User: My target is a type 12 methyltransferase from Burkholderiales: MDRRQKIVSGIDLRNSVGIEIGALDKPIVRRADGEIIYVDFSTTEDLIKKYHSDPSVNIENIVDVNAIWGKNTLLQAIGGKKVDYIVASHVIEHVPDLITWLAELRESLNSNGSIRLAIPDRRFTFDYLRHETQLKDVLAAYAVKARVPQPQQLLDHLLGTSVVDIVAAWEGKIDPACLKKHATVPQALNTTQDMITNGTYHDVHCWIFTPLSFAQLFLELAENGLVNLACDNFTETQEYTYEFFVSLKPSDDKQYIVESWVRMIEAVNDHIPGSSSQQLVVANKQIETLRGELKEEMRKRLLSEDMTKEVRSMLHHAENQIHALKGSTSWRVTSPLRVVGNLIRRQWR
The starting minibinder has 94 residues: MSFLEELLKEFKEKAREFIKEFGIDLSEEDLEEAAERLKELLKMSYESDEELEEYKPNLSFSRDDENGILKASLGDYEYWFYADGEVTAQIFRR

Predicted structure:
Amino acid sequence: MDRRQKIVSGIDLRNSVGIEIGALDKPIVRRADGEIIYVDFSTTEDLIKKYHSDPSVNIENIVDVNAIWGKNTLLQAIGGKKVDYIVASHVIEHVPDLITWLAELRESLNSNGSIRLAIPDRRFTFDYLRHETQLKDVLAAYAVKARVPQPQQLLDHLLGTSVVDIVAAWEGKIDPACLKKHATVPQALNTTQDMITNGTYHDVHCWIFTPLSFAQLFLELAENGLVNLACDNFTETQEYTYEFFVSLKPSDDKQYIVESWVRMIEAVNDHIPGSSSQQLVVANKQIETLRGELKEEMRKRLLSEDMTKEVRSMLHHAENQIHALKGSTSWRVTSPLRVVGNLIRRQWR
Amino acid sequence: MSFLEELLKEFKEKAREFIKEFGIDLSEEDLEEAAERLKELLKMSYESDEELEEYKPNLSFSRDDENGILKASLGDYEYWFYADGEVTAQIFRR
């Protein structure tokens, strides 16, 4: 139900040892909850300096980093002792080499361990216009053993990100042609040249996912023996939120791994909001609703027209009765029509 | 008053100050709607008022005078108030 439980459900935190990668100022697992190793790319002091002027980060809450994951493997960085779980909230999309990153996570896990991911869903973020990651993109980074975002990843991020209202995205009200881009072409080129020339690290979304595209990519990786991690559980993106959750489990059984990702693909109820196909689904539902409303209004109008015809007929009859009475001798010389008039009034009630 | 209600009150008070300073054409009803939307997003992100108070998400404001944008950051979200009264809520977790 709540966000924290979507990530750590089923872990006995008090009796387990875990890693949390990139906790920064918002740890999922706190030291009061159990034994946790906070892993990052730099020290707590360096993180405070890096984020000092970033209003989105509360530097008072930055965790005490226990291990630095730099040039060493993750297992080496934590002192060679495997753990029972790994939590990585909004990390996987930033890693320059996804395949190597996953292999190092697996190497650090005990046999019954798990990896718990929170992942941005491109449909509801500044990645709305970007294409989901394909196998070739991941293989290219793996082939060069990327340790920083590659020029194409950086350019895709800089040229593809836009201002996206999350509520409008969920409600299918985004016009893709009207989205305001984050950067211009000259800005993107200058930033990329700075990375190449000066080695400046630019932290970007290297990888772009929906729940469905994530499962499809991991199926391809598993089929080719590039990932030995099964889907153990997942939670789709909740309405008016922007993230989904995946629990991964190490396995040596390729058939089991492949089947687990197939099960995720089959289970996701993933209409991609803002896609041409989803816009068509929403539009068709609106048409059906409006057609039903139109049919009901036409029915009400026909009933109203029938009532109007009945009232006009009654009026016409009453007018003829008055005309006939006014032309008769008895109207001109007798008392008012006390009996007939009273009966006509009662029927009109 | 709960911590969430105090946080939303501060959001509205500071936003009104900047809306007035920039001359942004935004109604009080639109600001209330933005605050209510932010409240629902925060309730989805934090289990309780105690959890929200523990994390203490920064509420901060900045200006982009060149483009006529007032920016209000809270948690993973940033609200942009444009000079013509348009308001967007977007994710800025980088």
Where does it sit?

Expert: The binder's fourth strand runs along target Val163 to Ile166, with binder Ala89 hydrogen-bonded to Ile166, backbone to backbone. Binder Tyr77 and Ile91 rest against target Ile166 and Tyr242, binder Asp76 forms a salt bridge with target Lys26, and binder Met44 meets target Tyr240. All structures and binding effects here are computed predictions, not laboratory measurements.

User: Should I prioritize A89V+I91A?

Expert: Yes, predicted binding rises sharply, making this the current lead. On the fourth strand, Val89 keeps the bond to target Ile166 and adds a backbone hydrogen bond to Asp165. Ala91 leaves target Ile166 but still touches Tyr242, which binder Arg93 now reaches too. The strand may fit more closely, though neither swap can be credited alone.

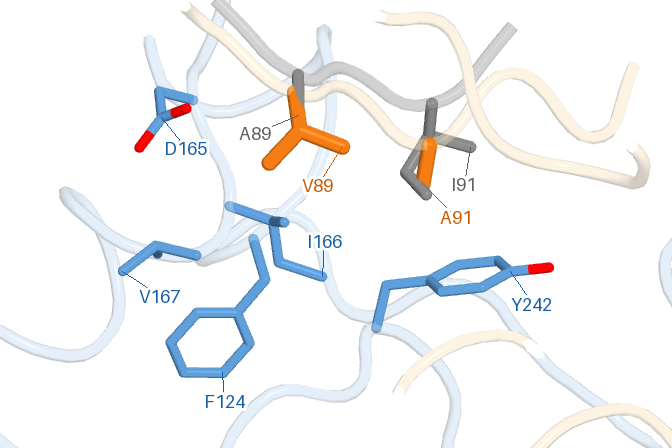
A89V and I91A near target Asp165, Ile166 and Tyr242, with old side chains gray, new ones orange and target residues blue. Here and below, any dashes link polar atoms that lie close in one sampled model; the discussion ignores those that don't recur across predictions.

User: Before I order M44D+Y77L, does it hurt binding?

Expert: Yes, binding is predicted to suffer. In the second helix, Met44 lies against target Thr241, whereas Asp44 makes a backbone bond with target Arg3. On the third strand, Leu77 retains contact with target Tyr242. Elsewhere, binder Arg37 leaves target Val167 and binder Asp76 loses its hydrogen bond to Tyr242, which may explain the decline.

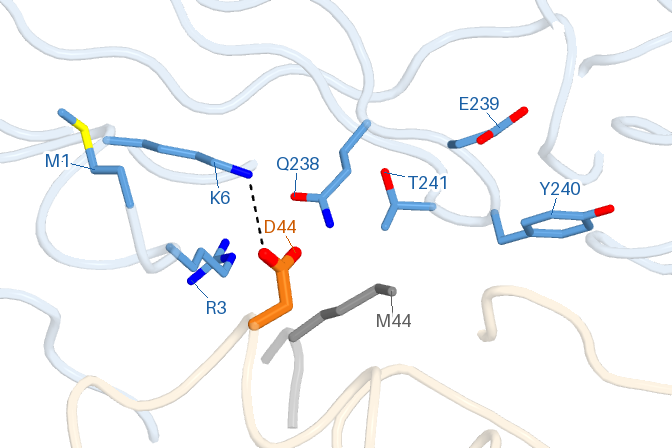
M44D with target Arg3, Tyr240 and Thr241.

User: Would you keep R37W+Q90I or drop it?

Expert: Drop it; modelled binding falls steeply. In the current lead, Arg37 on the second helix touches target Val167, and Gln90 on the fourth strand touches target Val163. The variant has no reliable placement, so its contacts are unknown.

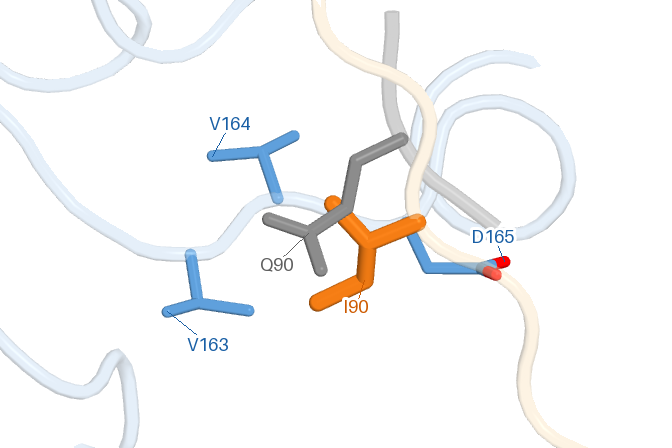
Q90I laid onto the earlier pose, beside target Val163, Val164 and Asp165.

User: What is the net effect of S60V+V89Y?

Expert: A large predicted loss. Ser60, on the first strand, only grazes target Pro55, while Val89 bonds to target Asp165 and Ile166. Tyrosine might crowd that backbone pairing, but the new complex is too uncertain to tell.

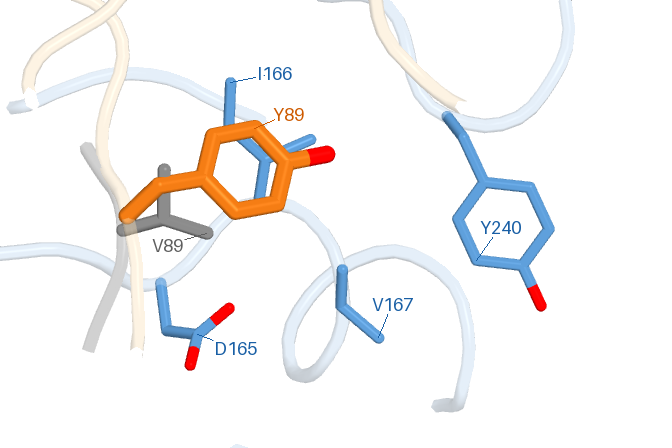
V89Y near target Asp165, Ile166 and Val167.

User: Should Q90Y+A91N bind worse than the current lead?

Expert: Yes, it is expected to bind far worse. Both swaps enlarge fourth-strand residues, where Gln90 meets target Val163 and Ala91 meets target Tyr242. Space may be limited there, though no dependable pose emerges to show it.

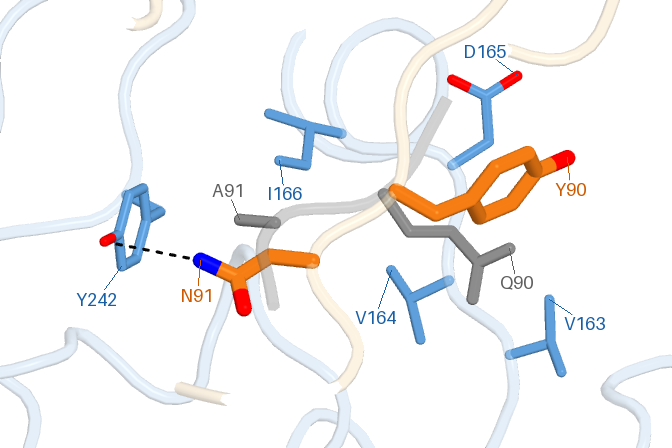
Q90Y and A91N with target Val163, Ile166 and Tyr242.

User: Is V89D+Q90L an upgrade?

Expert: No, a major predicted downgrade. Binder position 89 gains a negative charge where its backbone bonded to target Asp165, and position 90 loses its amide beside target Val163. Charge repulsion is plausible, but the binder cannot be placed with confidence.

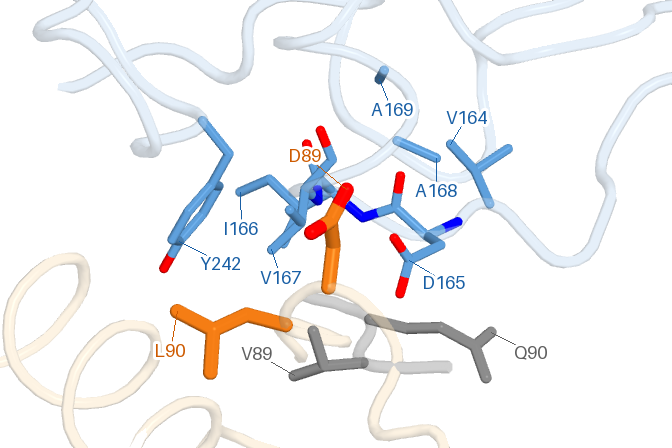
V89D and Q90L laid onto the earlier pose, near target Val164, Asp165 and Ile166.

User: Does V89H+A91L deserve priority?

Expert: No, computed binding drops heavily. Larger side chains replace Val89, paired with target Ile166, and Ala91, against target Tyr242. Crowding is again a reasonable guess, with no trustworthy structure to support it.

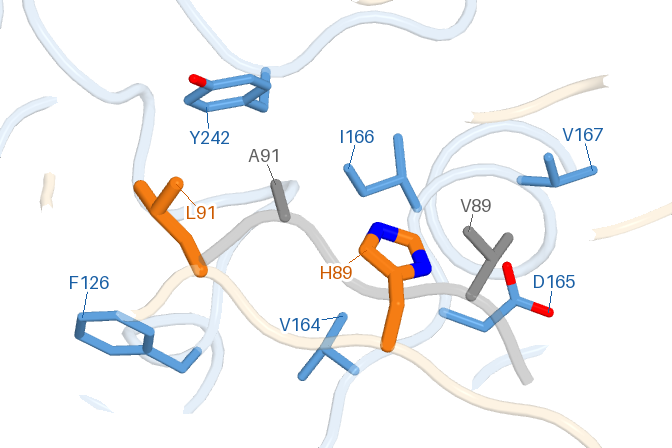
V89H and A91L among target Phe126, Ile166 and Tyr242.

User: Before V89T+R93F goes on the order sheet, does it cost any binding?

Expert: Yes, predicted binding weakens. Thr89, shaped much like valine, preserves the backbone bonds to target Asp165 and Ile166. In the binder's tail, Arg93 touches target His90 and hydrogen-bonds to Tyr242, whereas Phe93 lies against target Phe126. Losing the arginine's contacts may outweigh removing its positive charge from near target Arg3 and Lys26.

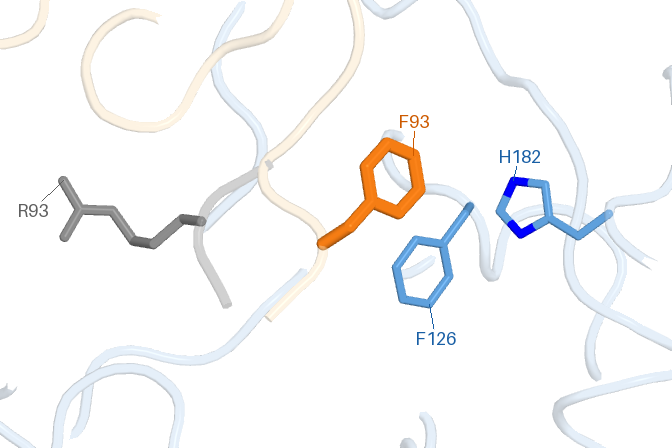
R93F near target Phe126 and His182, with the old binder laid onto the new pose.

User: Is M44K+E51Q one to keep or drop?

Expert: Keep it; predicted binding improves, and both swaps join A89V+I91A in the current lead. Lys44 rests on target Tyr240, where Met44 touched Thr241. In the third helix, Glu51 skims target Arg4, and Gln51 only brushes target Asp2 and Arg3. Lysine's long, positively tipped chain can suit an aromatic ring, though this round doesn't isolate it. The gain comes despite binder Tyr55 loosening from target Pro27 and binder Lys56 losing its backbone bond to target Asn58.

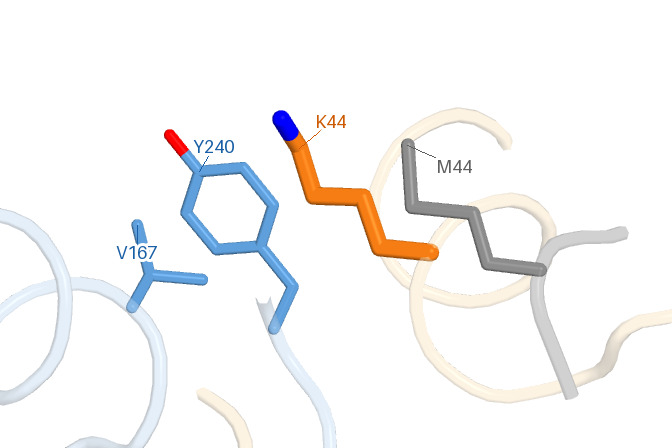
M44K near target Val167 and Tyr240, with the old binder laid onto the new pose.

User: What does Q51Y+Q90F do to binding overall?

Expert: It brings a large net loss in the prediction. Gln51 has little contact with target Asp2 and Arg3, but Gln90 now hydrogen-bonds to the backbone of target Val164. A phenylalanine side chain cannot do that, which may be why no clear pose results.

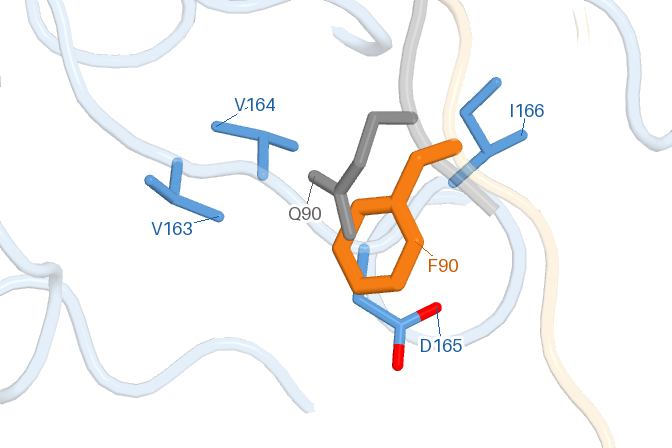
Q90F alongside target Val163 to Ile166.

User: Should I expect K44L+T88R to bind worse than the current lead?

Expert: Yes, far worse by prediction. Yet Leu44 still touches target Tyr240, and Arg88, on the fourth strand, meets target Asp165 as threonine did. These contacts don't explain the loss.

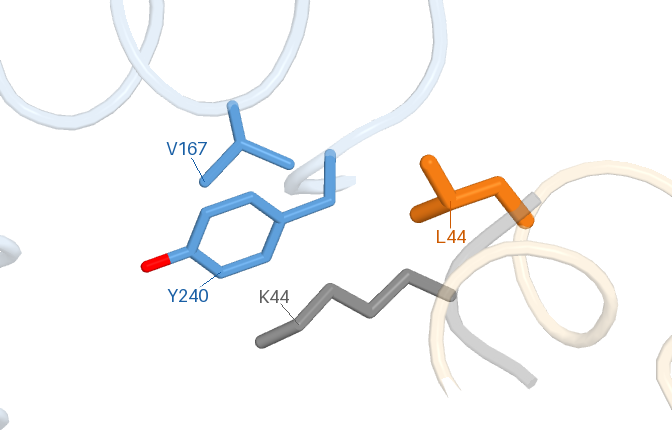
K44L beside target Val167 and Tyr240.

User: Would Q90Y+R93I be an upgrade?

Expert: No, it is modelled as a steep downgrade. The swaps remove the glutamine that bonds to target Val164 and the arginine lying against target His90. Any relief of repulsion from target Lys26 seems insufficient, and the binder's placement is unresolved.

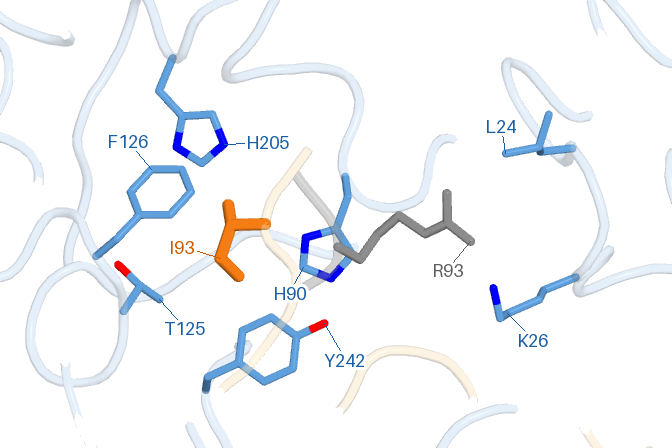
R93I with target Lys26, His90 and Phe126.

User: Should I put Q90Y+R93P high on my list?

Expert: No, expected binding falls greatly. The same contacts with target Val164 and His90 are at stake, and proline also restricts the tail's backbone. Without a credible pose, the cause remains uncertain.

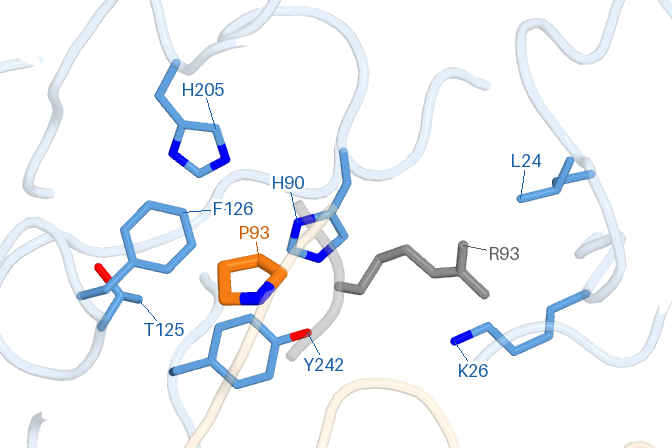
R93P with target Lys26, His90 and Tyr242.

User: Before I order Y55F+D76M, does it harm binding?

Expert: No, it is predicted to help greatly, and both swaps carry forward. In the third helix, Tyr55 only grazes target Arg4, Pro27 and Asn61, while Phe55 settles against target Lys26. Loop residue Asp76 has a salt bridge to Lys26 but sits near negatively charged target Glu243. Met76 gives up both, keeps the packing and backbone bond with target Tyr242, and reaches target Arg3 and His90. Binder Asn58 also gains a hydrogen bond to target Asp25. Broader packing and less repulsion probably repay the lost salt bridge, though the swaps' shares can't be separated.

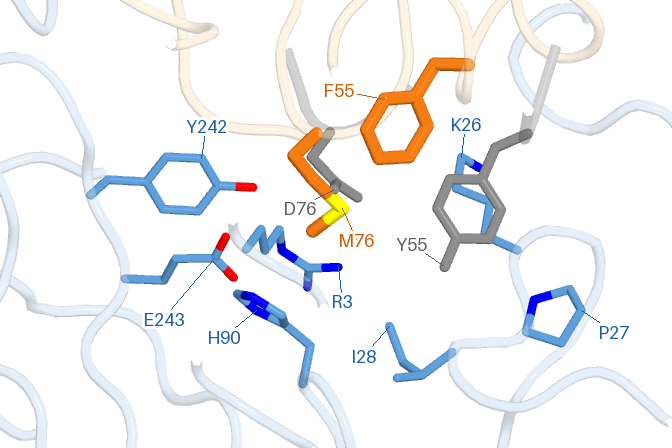
Y55F and D76M among target Arg3, Lys26, His90, Tyr242 and Glu243.

User: Which design comes out best overall?

Expert: The one carrying M44K+E51Q+Y55F+D76M+A89V+I91A, with a confidently modelled interface and far better predicted binding than the start: MSFLEELLKEFKEKAREFIKEFGIDLSEEDLEEAAERLKELLKKSYESDEQLEEFKPNLSFSRDDENGILKASLGMYEYWFYADGEVTVQAFRR

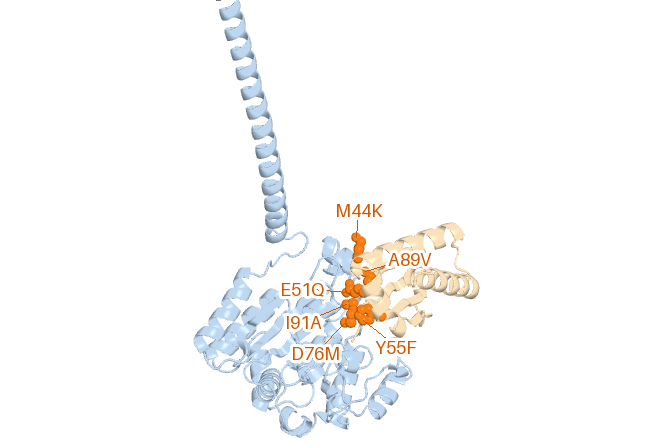
The final complex, with the target pale blue, the binder pale orange and side chains that differ from the start as orange spheres.

User: What does this target want from a binder?

Expert: The predictions favor a strand paired with target Val164 to Ile166, carrying compact Val89, hydrogen-bonding Gln90 and small Ala91. Around it they favor hydrophobic packing, with binder Met76 and Tyr77 on target Tyr242 and binder Phe55 on target Lys26. They also favor binder Lys44 against target Tyr240, and retaining binder Arg93, which ends up against target Phe126.

They disfavor variants with aromatic or acidic residues at binder position 89, hydrophobic or aromatic ones at 90, larger ones at 91, aspartate or leucine at 44, or replacements for Arg93. Every round pairs swaps, so these preferences are inferences, with keeping Gln90 the most consistently supported.